Q: The site on this bacterial MmcQ/YjbR family DNA-binding protein mixes aromatic side chains with acidic and basic ones. How can a binder cover the greasy rings while leaving the charges with partners or water?

The target is: MTINELRILCLSLPGTHEKLTWGDGEHDGDVTFRVKDRIYLITGPDGGRASIRTSIDQQAELMDAFPDAFSSAPYVGRFGWVSVKLDLLDPELIRGVIEGAWRRTAPKAIVAEFDAARR

The starting 84-residue minibinder is: GKKELLEAMLKQLSDAVDEFASSDMEPDPEFIVGMMRAIEAFQRTGSYDIALLRLKNLYNEPVQEYSKRVIKKTYKIVEEFKNQ

This is the structural model for those sequences.
């Protein structure tokens, strides 16, 4: 999955917006994807990686199943975030992880409306 | 010196991360990542002014009140080292 494909996917999820965060005037910062201003995905400066909100259990499962692609996210891994190499996995698996992050972060009403539209 | 400031900034972040892990308070990723970015910028540049700028910008993010207090305290610590 490319960074542009990731951006398109995130922005397709209800209530998602992107924001440059942690800039200092010399550097533009990192692009974050948020729902109701709560971050669920952080693009890193490393190119081709993203940090994605999961649960502690989901983090452990992903890192066990795909140890070359998933690792504990920098700084926030203690709280169930994963880092993923976007080009090492089937895009459908990564889409599922990203949608899961959005579901975990978004208000329940937004998620319910999204699910109703898909059934 | 600069090494002592770096250690002081890391302590503020480490104590805050421990507080998030030991409480029912929702972790504040904007704060956690932003604090590390400020620490890394100081480590890379040795610039007090760059560290202060990053902390000021972080204070204005949608962070929790607890996080704002830690940012403000850290900002004062950097100012004190700058003025030595």
């Amino acid at each position: 999955m490319t960074i542009n494909e990731l951006r398109i996917l995130c922005l397709s999820l209800p209530g998602t917006h992107e924001k440059l965060t942690w800039g200092d005037g010399e550097h533009d910062g990192d692009v974050t994807f948020r729902v109701k201003d709560r971050i669920y995905l952080i693009t890193g400066p490393d190119g081709g990686r993203a940090s994605i909100r999961t649960s502690i259990d989901q983090q452990a499962e992903l890192m066990d199943a795909f140890p070359d692609a998933f690792s504990s996210a920098p700084y926030v891994g203690r709280f169930g975030w994963v880092s993923v190499k976007l080009d090492l996995l089937d895009p459908e698996l990564i889409r599922g992880v990203i949608e899961g992050a959005w579901r975990r972060t978004a208000p329940k009403a937004i998620v319910a409306e999204f699910d109703a539209a898909r059934r | 010196g600069k090494k002592e400031l770096l250690e002081a900034m890391l302590k503020q972040l480490s104590d805050a991360v421990d507080e998030f892990a030991s409480s029912d308070m929702e972790p504040d990723p904007e704060f956690i990542v932003g604090m590390m970015r400020a620490i890394e910028a100081f480590q890379r540049t040795g610039s007090y002014d760059i560290a202060l700028l990053r902390l000021k910008n972080l204070y204005n993010e949608p962070v929790q009140e607890y996080s704002k207090r830690v940012i403000k305290k850290t900002y004062k610590i950097v100012e004190e080292f700058k003025n030595q």

A: Each variant can be compared with the parent, meaning the best design so far. All structures and binding changes here come from computer modelling, not measurement.

Q: How would you describe the impact of A21->Q on binding?

A: Negligible, the predictions suggest. In helix 1, alanine rests against target F79. Glutamine keeps that contact and hydrogen-bonds to target R78, but packing lost elsewhere may offset the gain.

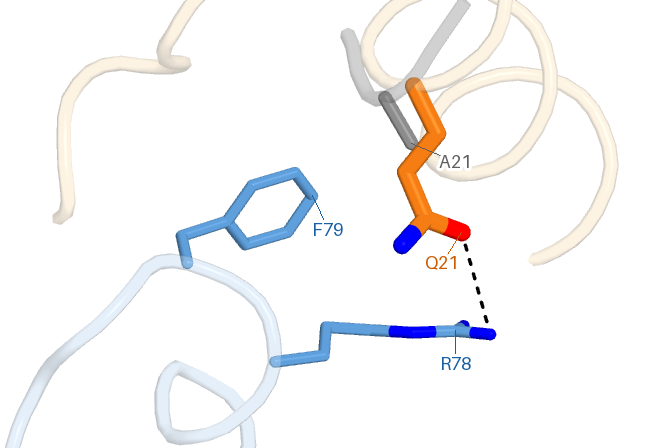
A21->Q beside target R78 and F79, with the old side chain gray, the new one orange and target residues blue. These views use one predicted model apiece and draw its polar contacts as dashes; the text goes by what most predictions agree on, which may be fewer bonds.

Q: Does E61->D improve complementarity?

A: No, predicted binding is unchanged. Shortening this loop residue breaks its salt bridge to target K19, so that pairing seems dispensable.

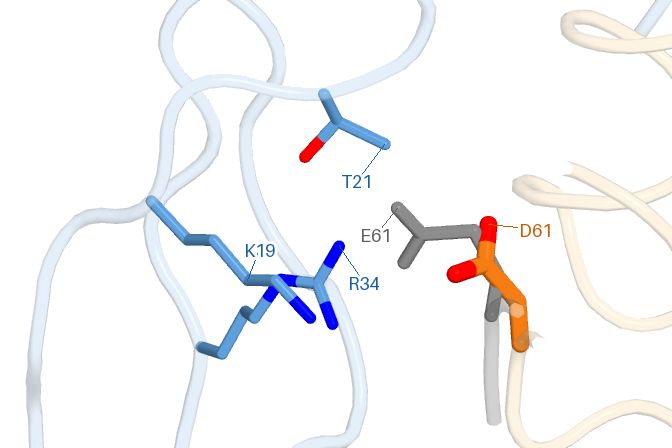
E61->D with target K19, T21 and R34.

Q: Is M36->I expected to enhance or reduce affinity?

A: It is expected to reduce it. Both side chains reach target Y75 from helix 2, so the contacts leave this unexplained. Isoleucine's branch near the backbone may fit poorly.

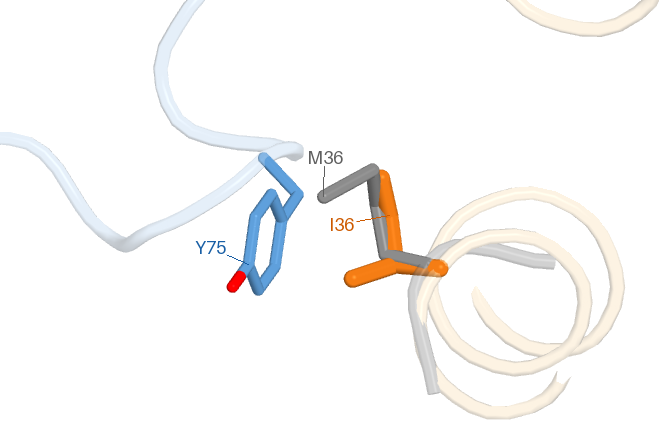
M36->I with target Y75.

Q: Is the L53->V variant worse at binding than the parent?

A: No, they are predicted to be comparable. This helix 3 leucine has no lasting contact with the target, and valine only grazes target D24.

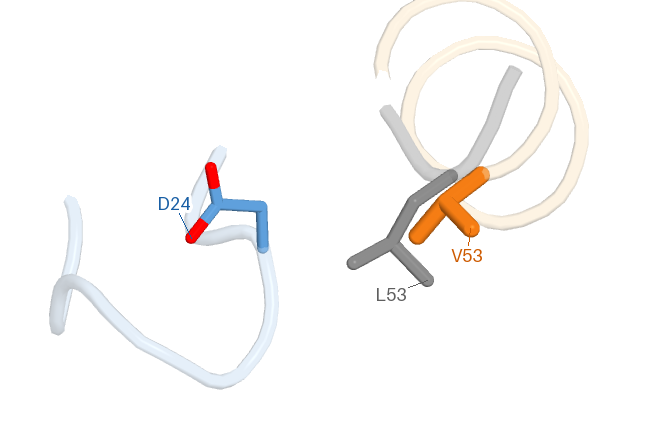
L53->V with target D24.

Q: How does V33->S affect the favourability of binding?

A: It goes down in the model. Valine in helix 2 lies against target W22 and Y75, while serine reaches only W22. A small polar group probably covers these rings poorly.

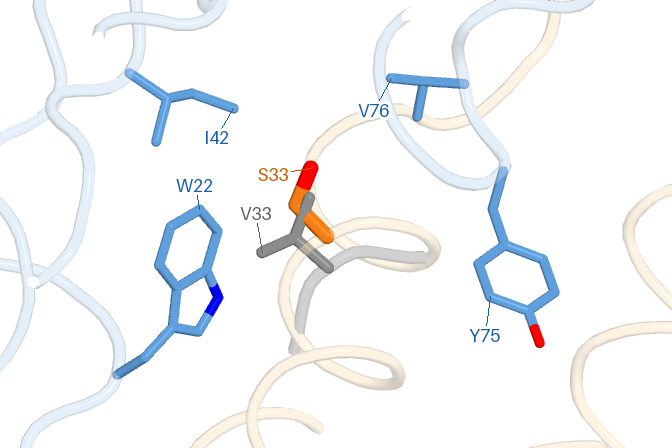
V33->S with target W22, I42, Y75 and V76.

Q: What happens to affinity with D18->N?

A: Predicted affinity holds steady. A salt bridge from helix 1 to target R78 becomes a hydrogen bond, apparently an adequate substitute. The starting design remains the parent.

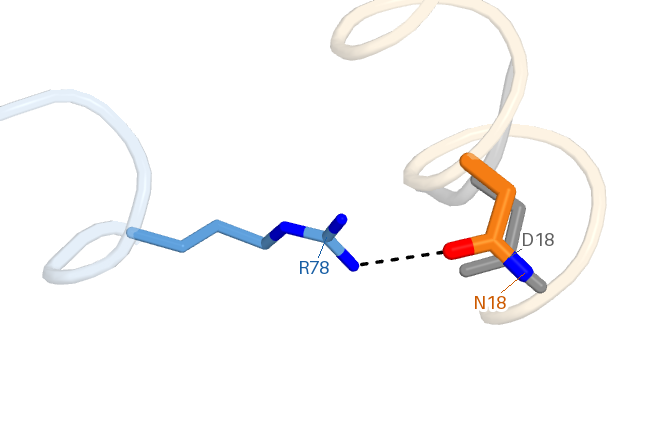
D18->N with target R78.

Q: What is the impact of P29->I?

A: Strongly positive, by prediction, and this becomes the parent. Proline in helix 2 touches target W81, whereas isoleucine reaches target V76 too, plausibly filling a hydrophobic patch better. Elsewhere, target Y75 trades binder V33 and E40 for L13 and V17. Binder E30 gains a hydrogen bond to target T21, and binder E26 loses its salt bridge to target R53.

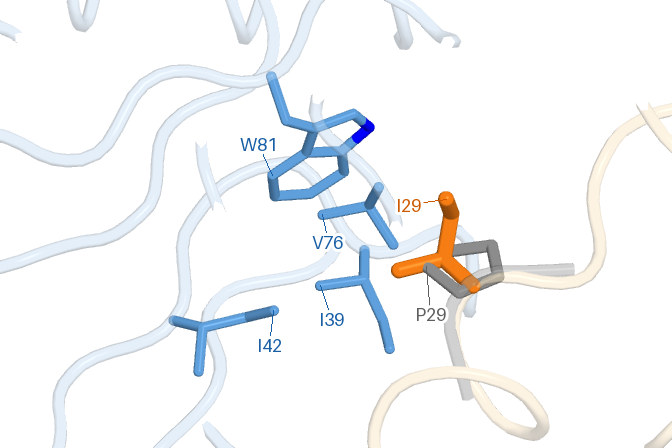
P29->I with target I39, I42, V76 and W81.

Q: Does M36->S improve the fit?

A: No, modelled binding stays about the same. Methionine now touches target P74 and Y75, and serine keeps only Y75. A long side chain seems unnecessary in this parent.

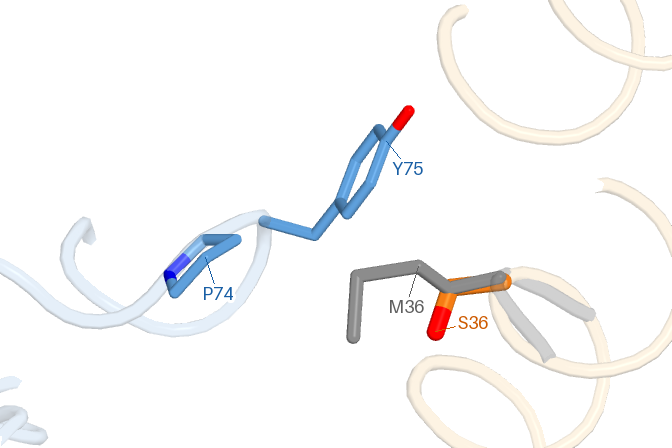
M36->S with target P74 and Y75.

Q: Should E30->G enhance or reduce affinity?

A: It is expected to do neither. This helix 2 glutamate hydrogen-bonds to target T21 and W22, touches I39 and pairs with R34. Glycine retains just the backbone hydrogen bond to W22. Perhaps the side chain's interactions only repay the cost of stripping water from its charge.

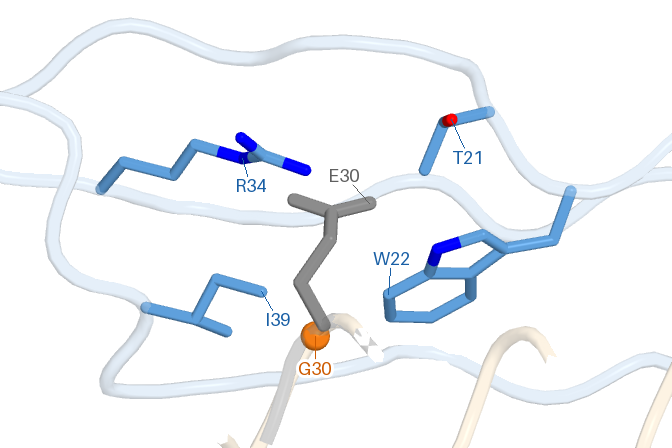
E30->G with target T21, W22, R34 and I39.

Q: Does the L10->K variant bind worse than the parent?

A: No, it is predicted to bind better, and K10 joins I29 in the parent. Either side chain merely brushes target Y75 from helix 1, so the contacts do not explain the gain.

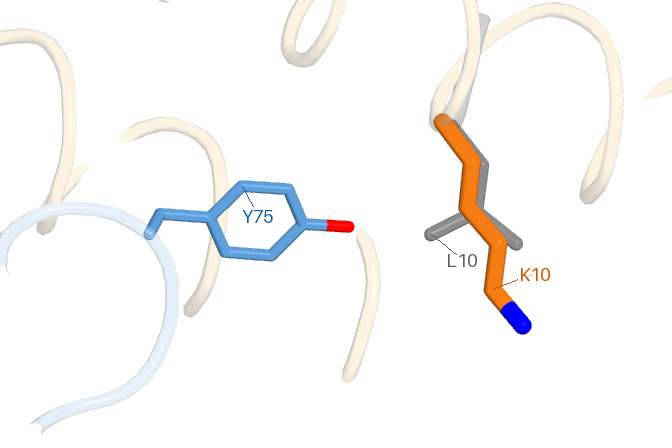
L10->K with target Y75.

Q: How does F20->I affect the thermodynamics of binding?

A: They are essentially unaffected in the model. Both residues meet target F79 from helix 1, suggesting that this contact needs no second aromatic ring.

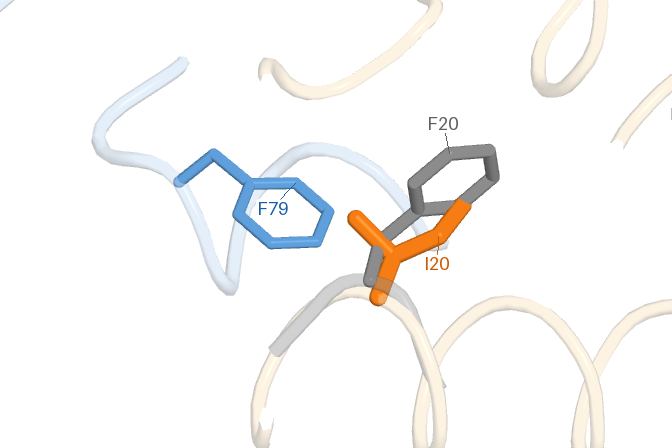
F20->I with target F79.

Q: What happens to affinity when I29->W is introduced?

A: Predicted affinity falls, so I29 stays. Tryptophan keeps target V76 and W81 and adds R53 and F79, but binder F20 and I32 lose their hold on F79. The bulky ring probably displaces useful neighbours.

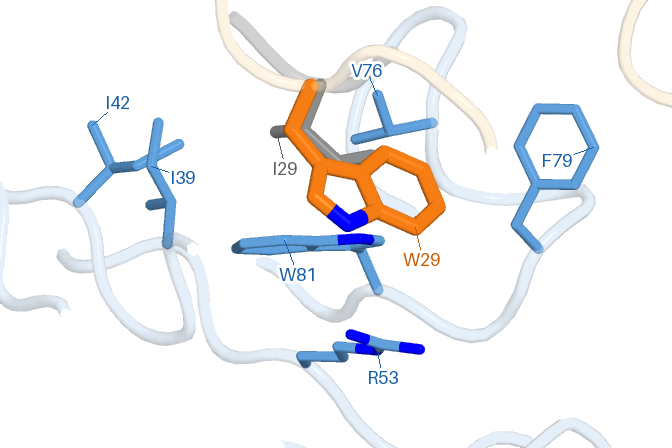
I29->W with target R53, V76, F79 and W81 among the surrounding residues.

Q: How would you describe the effect of F20->L?

A: Most likely negligible, by prediction. Leucine preserves the hydrophobic contact with target F79. Binder E30 loses side-chain contacts with target T21 and W22, which again appear expendable.

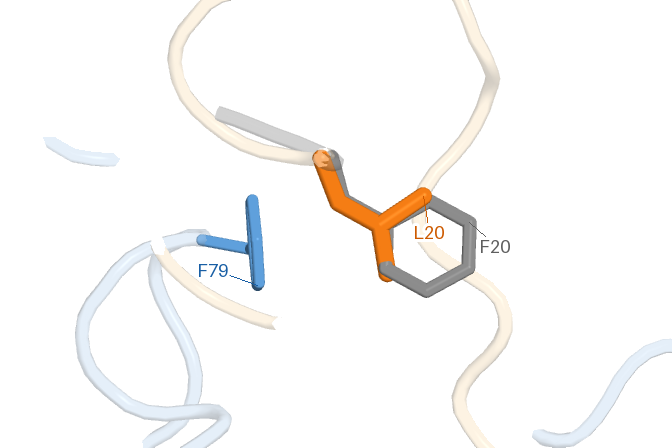
F20->L with target F79.

Q: Does L53->F improve complementarity?

A: No, computed binding is unchanged. Phenylalanine presses against target D24 where leucine hardly reaches, but a nonpolar ring presumably offers an acid little.

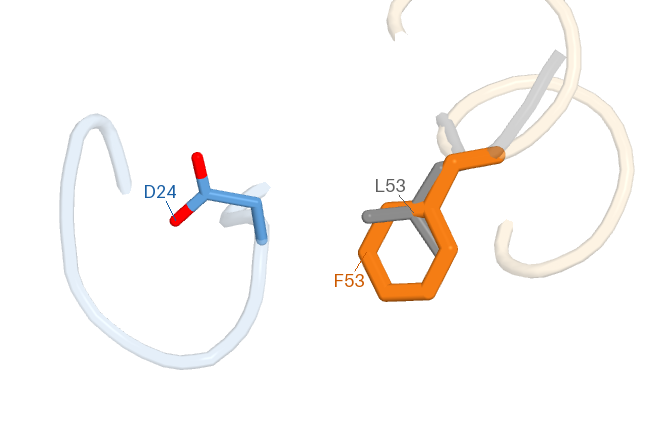
L53->F with target D24.

Q: Is A21->V affinity-enhancing or affinity-reducing?

A: It is expected to be neither. Alanine already contacts target R78 and F79 in this parent, and the larger valine finds no new partner.

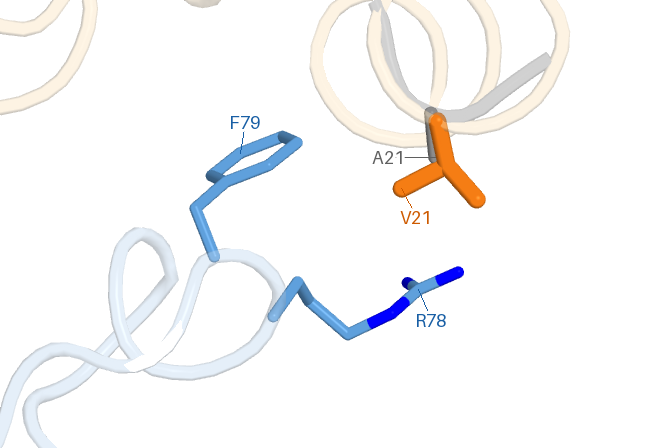
A21->V with target R78 and F79.

Q: Is P27->V + R37->H worse at binding than the parent?

A: Yes, it is predicted to be worse. Valine keeps the loop proline's contact with target F79. In helix 2, histidine still touches target W22, but arginine's salt bridge to target D30 becomes a hydrogen bond. Binder E30 also loses contacts with target T21 and W22. The lost charge pair is a plausible cause, though neither replacement appears alone.

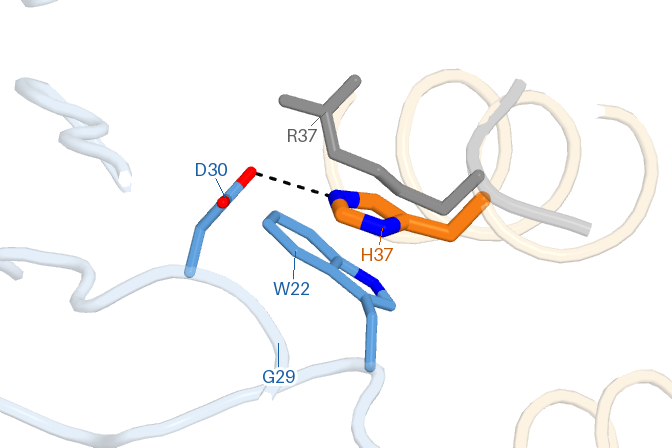
R37->H with target W22, G29 and D30.

Q: How does L53->V affect the favourability of binding in the current parent?

A: It is again unaffected in the model. Valine makes fuller contact with target D24 than leucine does, and binder R54 reaches target G23, with no evident benefit.

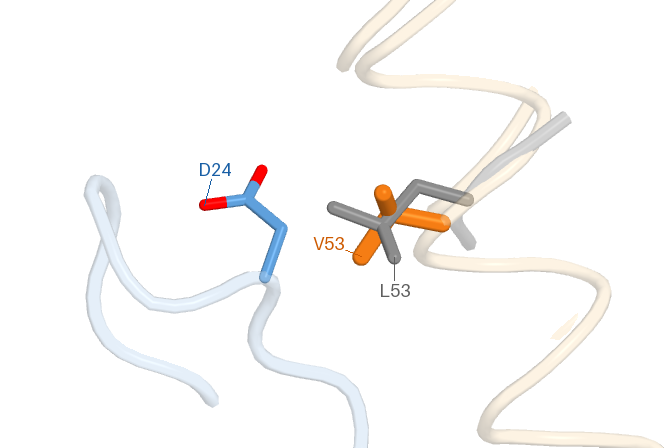
L53->V beside target D24.

Q: What happens to affinity with M36->Q + R54->M?

A: Predicted affinity rises, and both are kept. Glutamine retains target Y75 but leaves P74. In helix 3, methionine exchanges arginine's hydrogen bond to the target W22 backbone for packing against G23 and D24, while binder R44 gains a salt bridge to D24. A better fit around this target loop may be responsible, but neither replacement can be credited separately.

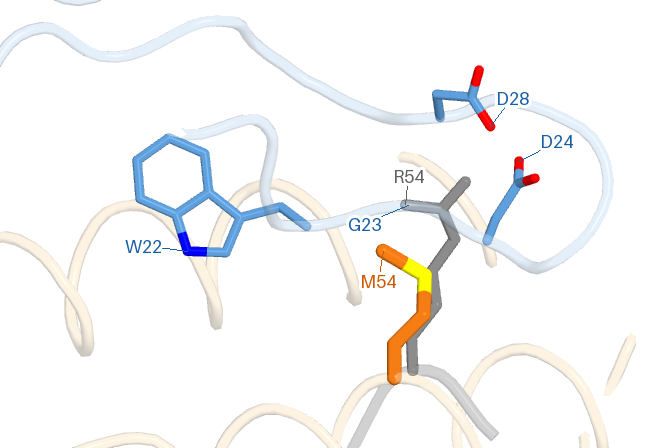
R54->M with target W22, G23, D24 and D28.

Q: Which design is best overall?

A: The one carrying L10->K + P29->I + M36->Q + R54->M. It has a confidently modelled interface and is predicted to bind far better than the start.

Its sequence is: GKKELLEAMKKQLSDAVDEFASSDMEPDIEFIVGMQRAIEAFQRTGSYDIALLMLKNLYNEPVQEYSKRVIKKTYKIVEEFKNQ

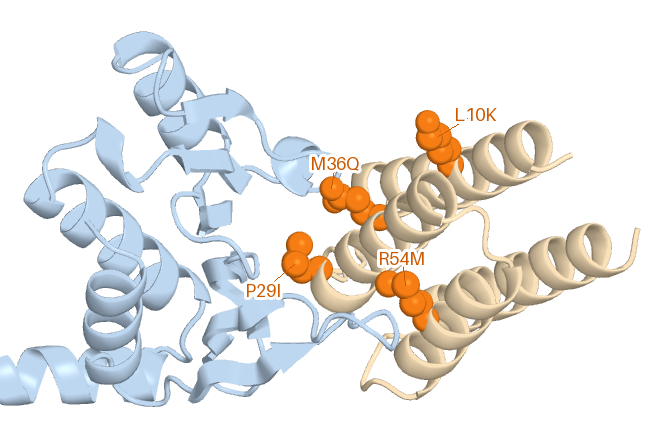
The final complex, with the target pale blue, the binder pale orange and side chains that differ from the start as orange spheres.

Q: What does this target want from a binder?

A: The predictions chiefly favour a medium-sized hydrophobe at binder position 29, where isoleucine meets target I39, V76 and W81. They also favour nonpolar V33 against target W22. Binder V17, F20, A21, P27 and I32 surround target F79, and aliphatic side chains serve about as well at position 20.

Among the charges, the model supports keeping binder R37 opposite target D30, and it favours Q36 together with M54, though both lessons rest on paired replacements. Binder K10 is favoured for unclear reasons, while the acidic side chains at binder positions 18, 30 and 61 are individually replaceable and position 53 is tolerant.

The predictions argue against proline or bulky tryptophan at binder position 29, serine at 33, isoleucine at 36, and V27 combined with H37.